# A helical minibinder for a sunflower small auxin-up RNA protein

The starting design is a 73-residue, three-helix minibinder against a small auxin-up RNA protein from Helianthus annuus.

Target sequence: MKETNTIRKIVSLKQLVQRWRRRIPPGGSLTVYVGDEHRRFVIPTRFINLPVFASLLKKAEEAFGFQTTSGLVLPCDAIFFEKLLNVLERNERRFGALDLDDFTGMFPESLAVD

Starting design: SEEAIRKVVTPEAIQFVENAVKEMEELEATGLVFSEEPTEESIEAMNEWLTLFLIVEYQVNKLLDKAEKVLAQ

Predicted complex (target, then binder):
Amino acid sequence: MKETNTIRKIVSLKQLVQRWRRRIPPGGSLTVYVGDEHRRFVIPTRFINLPVFASLLKKAEEAFGFQTTSGLVLPCDAIFFEKLLNVLERNERRFGALDLDDFTGMFPESLAVD
Amino acid sequence: SEEAIRKVVTPEAIQFVENAVKEMEELEATGLVFSEEPTEESIEAMNEWLTLFLIVEYQVNKLLDKAEKVLAQ
């Protein structure tokens, strides 16, 4: 299969991302901001790989576009995010494969994503 | 095909990712990212770097997935 210039660029970027990922401490943490109040949460970096966080990043892109000048703002309810985080911290093995819709079904009264 | 891939992986999308990568490299050059000394400056630099990393990783995986779907046809 012949690679295009476009494919070569994206493959090179993927290789860079993979090299960078190996450098991230598995016990590290990341600050994110949630909801209209920009409530601050500190999450384990290992959670960034979970499907629910991929869905939240997709929603952030759709809502705001990504900016390189400010922290990451997730467009969901802060109480919902707090509950989601608590569930994941208690049992990541059981709940780590769930996506955003699954968590929304677990906490229907918490107004998941506005 | 080359044209089909360029419709889903646009030059603008690539440029956004490359600009973010450049910012991450500039942060690394400060010596504060991955520092073993937990200062307020090193913690903030690491957090900014990680935030950009999440954005870049998401975008790269999205673009790669789009390209792979075109090639599978």

Binder helices 1 and 2 lie along the target's helical stretch from T4 to R23. Helix 3 meets that stretch too, and also reaches the target's strand at L30 and T31, helical residues from I48 to E61, and the loop from F66 to L72.

None of these binders has been made or tested, so every structure and binding outcome is a prediction. Each candidate mutates the running best, initially the starting design.

## L52S, Y58K, K62Y and L71V

Binder L52 rests on target T68, and binder Y58 lies against target L57, K58, E61 and F66, hydrogen-bonding to E61. Binder K62 forms a salt bridge with that glutamate, while L71 covers target M1 and I7.

As a result of these mutations, predicted affinity decreases sharply. The binder's S52 and Y62 find no lasting partners, and its K58 and V71 only graze the target. Losing an aromatic surface and both polar links to target E61 may explain the drop, though no mutation is isolated.

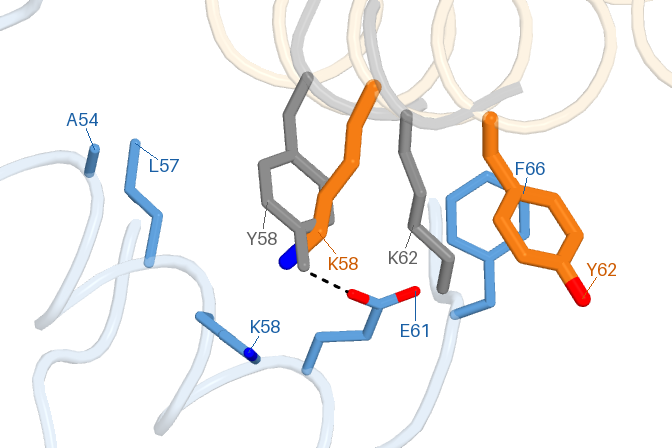
Y58K and K62Y near target L57, K58, E61 and F66, with old side chains gray, new ones orange and target residues blue. Throughout, dashed lines are the polar contacts of just the one model drawn; the description keeps to bonds found in a majority of the models.

## F53S

Binder F53, in helix 3, sits against target V17, W20, R21 and I24.

Following F53S, the binder is predicted to bind more weakly. Serine makes no stable contact, and is probably too small and polar to cover this largely hydrophobic patch.

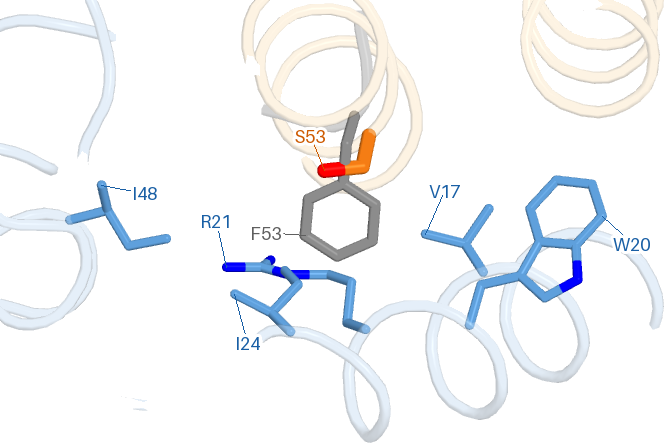
F53S with target V17, W20, R21 and I24.

## E25D

Binder E25, in helix 2, only brushes target W20.

Set against the running best, the E25D variant is predicted to bind tighter, and it is carried forward. The shorter aspartate also just brushes W20, and binder E28 loses its hydrogen bond to that tryptophan. The contacts do not explain the gain.

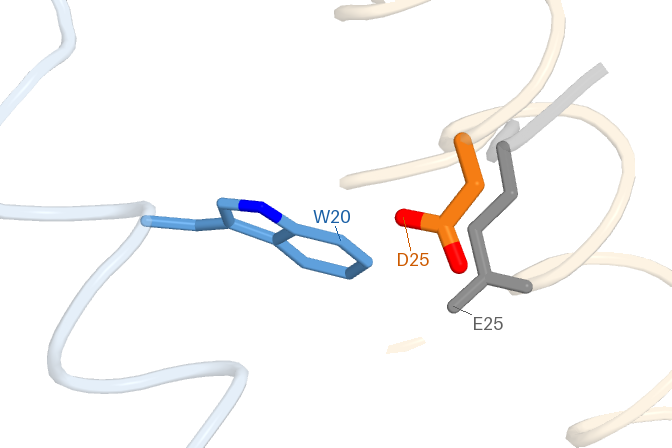
E25D beside target W20.

## Q59T

Binder Q59, in helix 3, leans on target F66.

Our model suggests that Q59T does not appreciably affect recognition of the target, and it is not kept. Threonine hardly reaches F66, so the glutamine's contact probably contributes little.

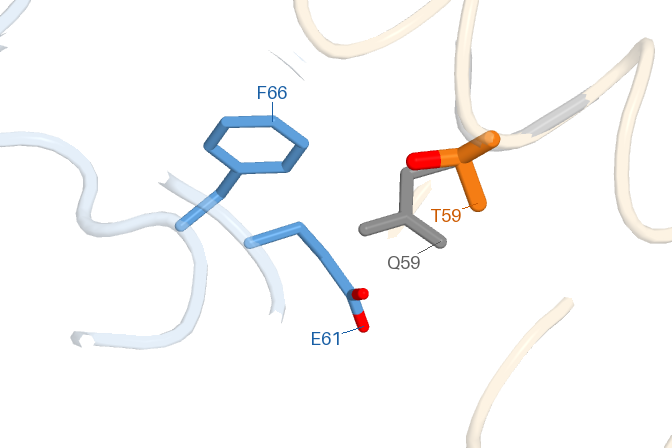
Q59T near target E61 and F66.

## V9Q, W49Y, T51Y and N61W

Binder V9, in a loop, touches target T6 and I10. In helix 3, W49 covers target W20 and I24, T51 meets target G71 and L72, and N61 hydrogen-bonds to target K14.

As a result of these mutations, computed affinity falls steeply. Binder Y51 adds contacts with target Q67 and T68, including a hydrogen bond to the Q67 backbone. However, binder Q9 disengages, Y49 only skims the target, and W61 rests on target K14 without the hydrogen bond. Helix 1 also loses contacts with target T4 and T6. Together, these losses apparently outweigh the additions.

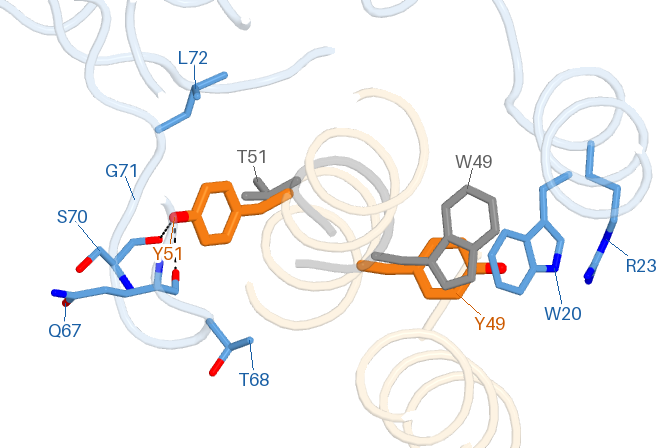
T51Y and W49Y with target W20, R23, Q67, T68, G71 and L72.

## F16L, A20N, V21I and L71I

In helix 2, F16 lies on target F66 and T68, A20 grazes target T68, and V21 meets target L16 and W20. Binder L71 touches target I7.

Following these mutations, the binder is expected to bind about as strongly as before, and the running best stands. Both isoleucines preserve the old contacts, as suits conservative swaps, and N20 remains peripheral. Binder L16 loses its partners, hinting that the phenylalanine is dispensable.

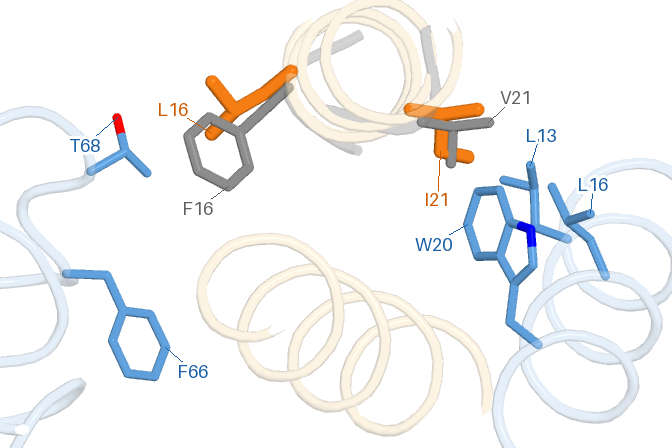
V21I and F16L near target L13, L16, W20, F66 and T68.

## W49Y

Here binder W49, which covers target W20 and I24, changes alone.

Compared with the running best, the W49Y variant is predicted to bind more weakly. Tyrosine loses target I24 and makes only glancing contact with target W20 and R23. The broader indole ring seems needed to span this surface, and its loss may account for part of the earlier drop involving W49Y.

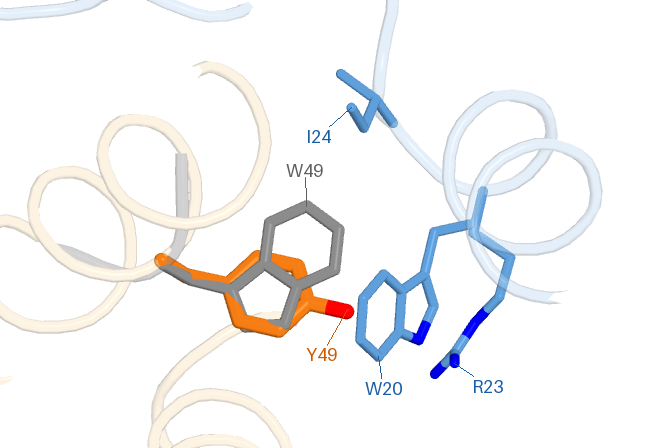
W49Y with target W20, R23 and I24.

## E23K, E28R, F34Y and L54E

Binder E23 grazes target T68, and E28 forms a salt bridge with target R23. In a binder loop, F34 lies on target R23 and P25. Binder L54 nestles against target I48 and F53.

Our model suggests that these mutations greatly hinder recognition of the target. Binder K23 stays peripheral, R28 loses the salt bridge, and Y34 keeps only target P25. Binder E54 pairs with target R21 and hydrogen-bonds to target N49, but leaves target F53. Placing a charge in a hydrophobic site and reversing another beside an arginine could both be costly.

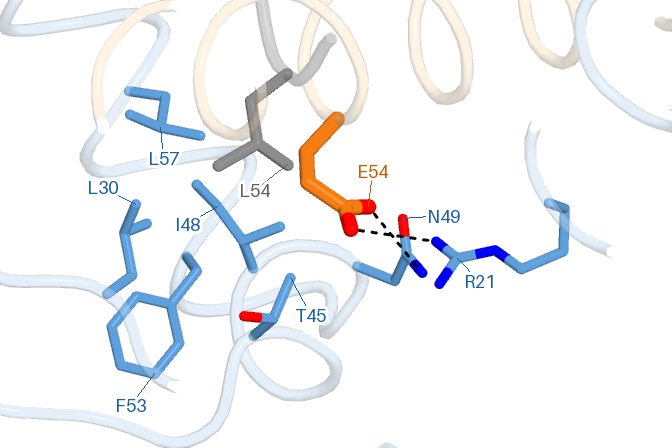
L54E among target R21, T45, I48, N49 and F53.

## I55F

Binder I55, in helix 3, contacts target F66.

As a result of I55F, predicted affinity holds roughly steady, and the mutation is not adopted. Phenylalanine additionally reaches target L57, E61 and L72, but binder F16 loses target T68 and binder T51 loses target G71. The gains and losses may cancel.

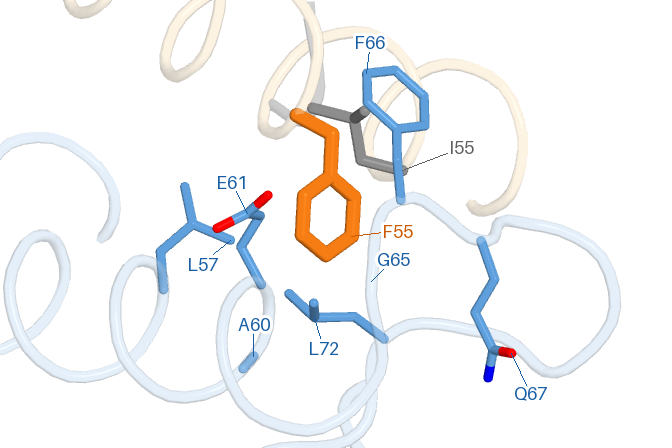
I55F with target L57, E61, F66 and L72.

## E18D, E23I, L50Y and E57R

Binder E18 and E23 lightly touch target K9 and T68, respectively. Binder L50 sits on target I24 and L30, while E57 touches target V17 and forms a salt bridge with target R21.

Following these mutations, the binder is predicted to bind more weakly. Binder D18 gains a salt bridge to target K9, I23 settles on target T68, and Y50 extends to target T45. Binder R57 hydrogen-bonds to target N49 and the I48 backbone, but puts positive charge beside target R21. That repulsion is a plausible cause, though untested alone.

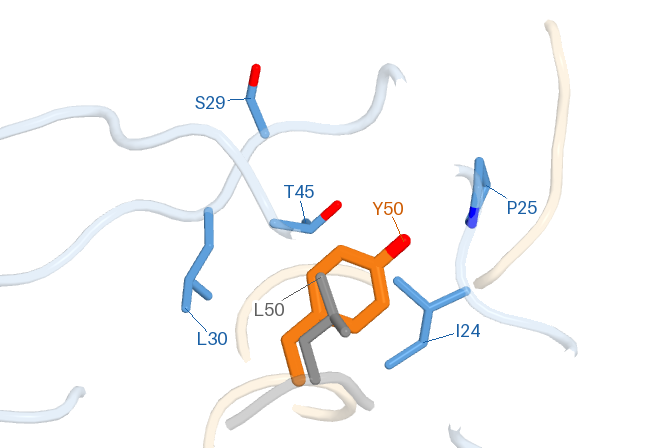
L50Y near target I24, L30 and T45.

## E23V, F53M, L54R and E57N

Binder E23 skims target T68. In helix 3, F53 covers the patch around target W20, L54 meets target I48 and F53, and E57 pairs with target R21.

Relative to the running best, this variant is predicted to bind far more weakly. Binder V23 has no steady partner, M53 retains only target W20 and R21, and R54 exchanges its partners for target L57. Binder N57 keeps target V17 but loses the salt bridge. The likely problem is the combined loss of hydrophobic coverage and charge pairing.

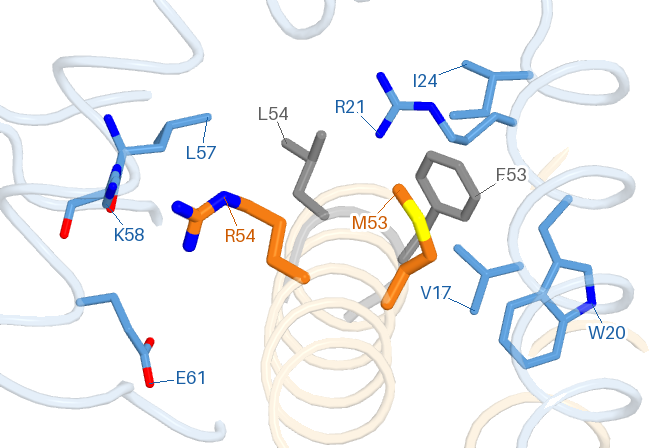
F53M and L54R with target V17, W20, R21, I24 and L57.

## D25K, L54V, Q59L and V60T

Binder D25 brushes target W20, and L54 contacts target I48 and F53. Binder Q59 leans on target F66, and V60 on target L13 and K14.

Our model suggests that these mutations enhance recognition of the target, and all four pass into the running best. Binder K25 lies against target W20, to which binder E28 again hydrogen-bonds. Binder V54 keeps its predecessor's partners and adds target L57, while L59 and T60 preserve the earlier contacts. Fuller coverage of nonpolar surface may help, but no single mutation can be credited.

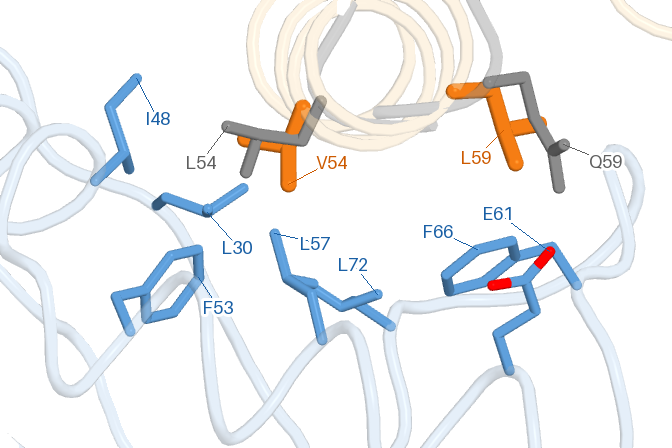
L54V and Q59L with target I48, F53, L57 and F66.

## F16N

Binder F16 still lies on target F66 and T68.

As a result of F16N, computed affinity is essentially unchanged, and phenylalanine stays. Asparagine holds neither contact. As with the earlier leucine, this suggests that the ring adds little.

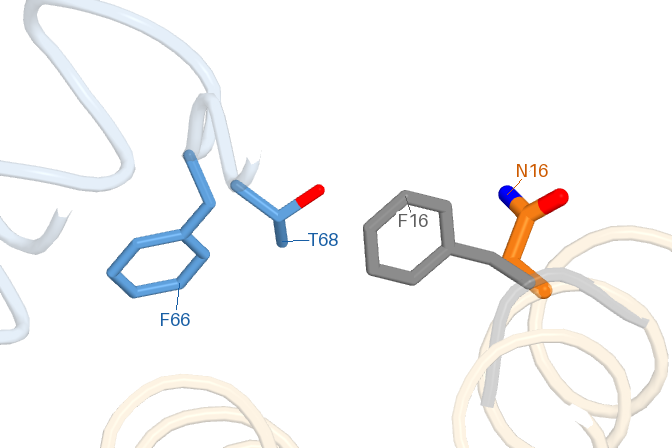
F16N near target F66 and T68.

## I14N, E28Y, L59F and L64Q

Binder I14 and L64 both touch target I10, and L59 rests on target F66. Binder E28 hydrogen-bonds to target W20 and forms a salt bridge with target R23.

Following these mutations, the binder is expected to bind more weakly. Binder N14 leaves target I10, and Q64 sets a polar side chain against it. Binder Y28 hydrogen-bonds to target R23 but gives up the charge pair and target W20, while F59 adds contact with target E61. Poorer hydrophobic cover of I10 or the lost salt bridge could be responsible.

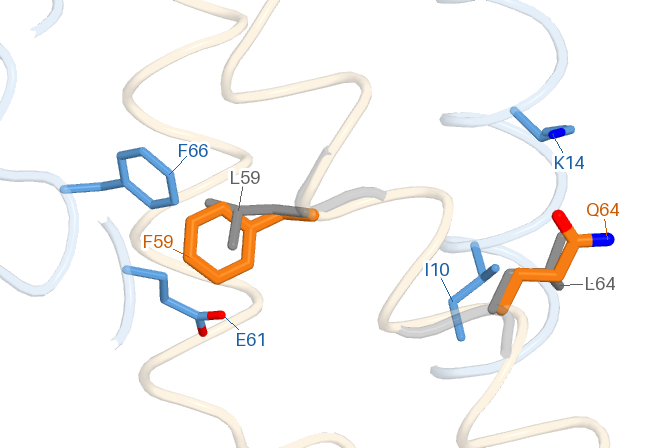
L64Q and L59F with target I10, K14, E61 and F66.

## R6K

Binder R6, in helix 1, makes only slight contact with target T6.

The R6K variant and the running best are predicted to bind about equally, so arginine remains. Lysine keeps both the charge and the marginal contact, probably leaving the interface much as it was.

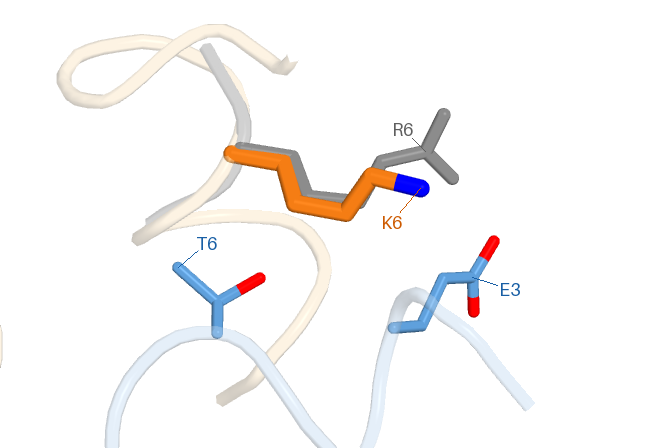
R6K near target E3 and T6.

## N47Y

Binder N47, in helix 3, rests on target T31 and hydrogen-bonds to its backbone.

Our model suggests that N47Y hinders recognition of the target. Tyrosine lies on target L30 and T31 without the hydrogen bond. Binder F53 also loses target I48, and binder V54 loses target F53. A compact amide likely suits the strand's backbone better than a bulky ring.

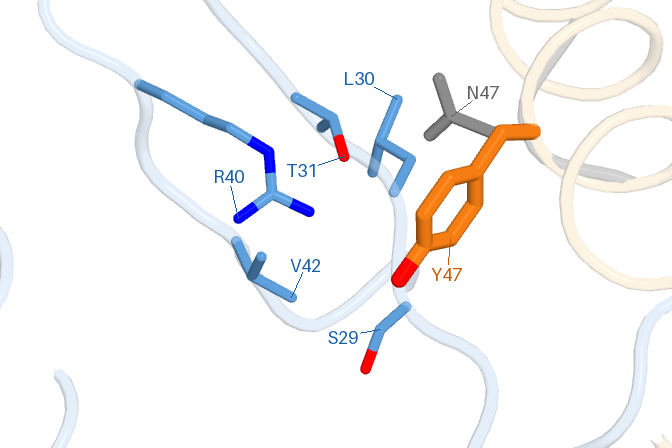
N47Y with target S29, L30 and T31.

## L52Y

Binder L52 touches T68 in the target's loop.

As a result of L52Y, predicted affinity stays about level, and leucine is retained. Tyrosine leaves T68 and only grazes target T69, suggesting that this contact is not essential.

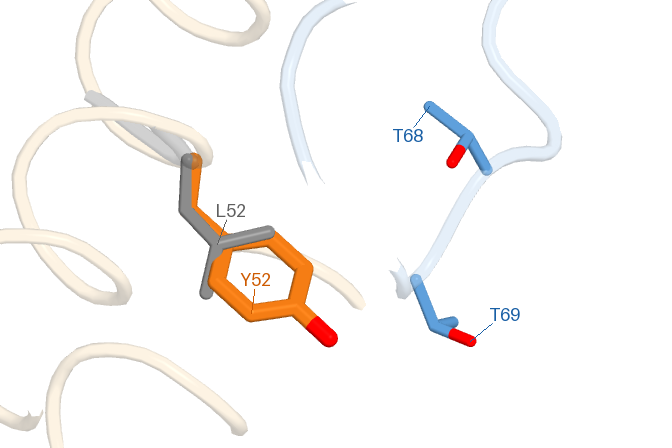
L52Y beside target T68 and T69.

## The final design and what the target wants

The best design overall carries E25K (by way of E25D), L54V, Q59L and V60T. It is predicted to bind more tightly than the start, and its interface is modelled with confidence.

Final design: SEEAIRKVVTPEAIQFVENAVKEMKELEATGLVFSEEPTEESIEAMNEWLTLFVIVEYLTNKLLDKAEKVLAQ

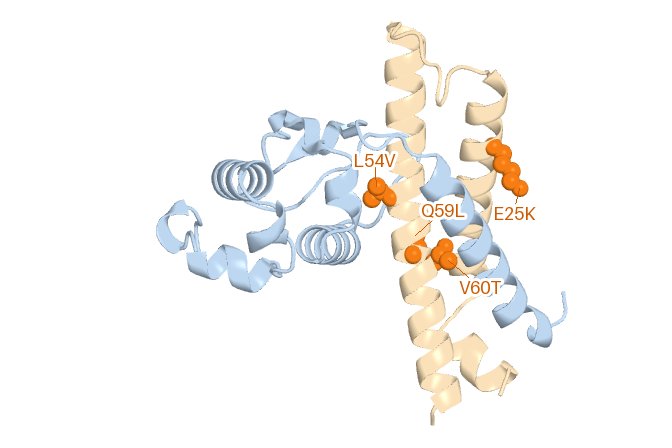
The final complex, with the target pale blue, the binder pale orange and side chains that differ from the start shown as orange spheres.

The predictions favor large aromatics at binder positions 49 and 53, covering the target's W20 and I24, and asparagine at 47, bonded to the target's T31 backbone. Single mutations support these three preferences.

Evidence from combined mutations is less direct. It favors an aliphatic residue at binder position 54 against target I48, F53 and L57, and hydrophobic residues at 9, 14 and 64 around target I10. It also favors acidic residues at 28 and 57, facing target R23 and R21, and keeping binder Y58 and K62 beside target E61.

Binder positions 6, 16, 52, 55 and 59 tolerate the single substitutions tried. The predictions argue against shrinking the central aromatics, charging position 54, or placing positive charges opposite the target's arginines. Extra contacts alone do not reliably improve predicted binding, especially when they replace a salt bridge or a backbone hydrogen bond.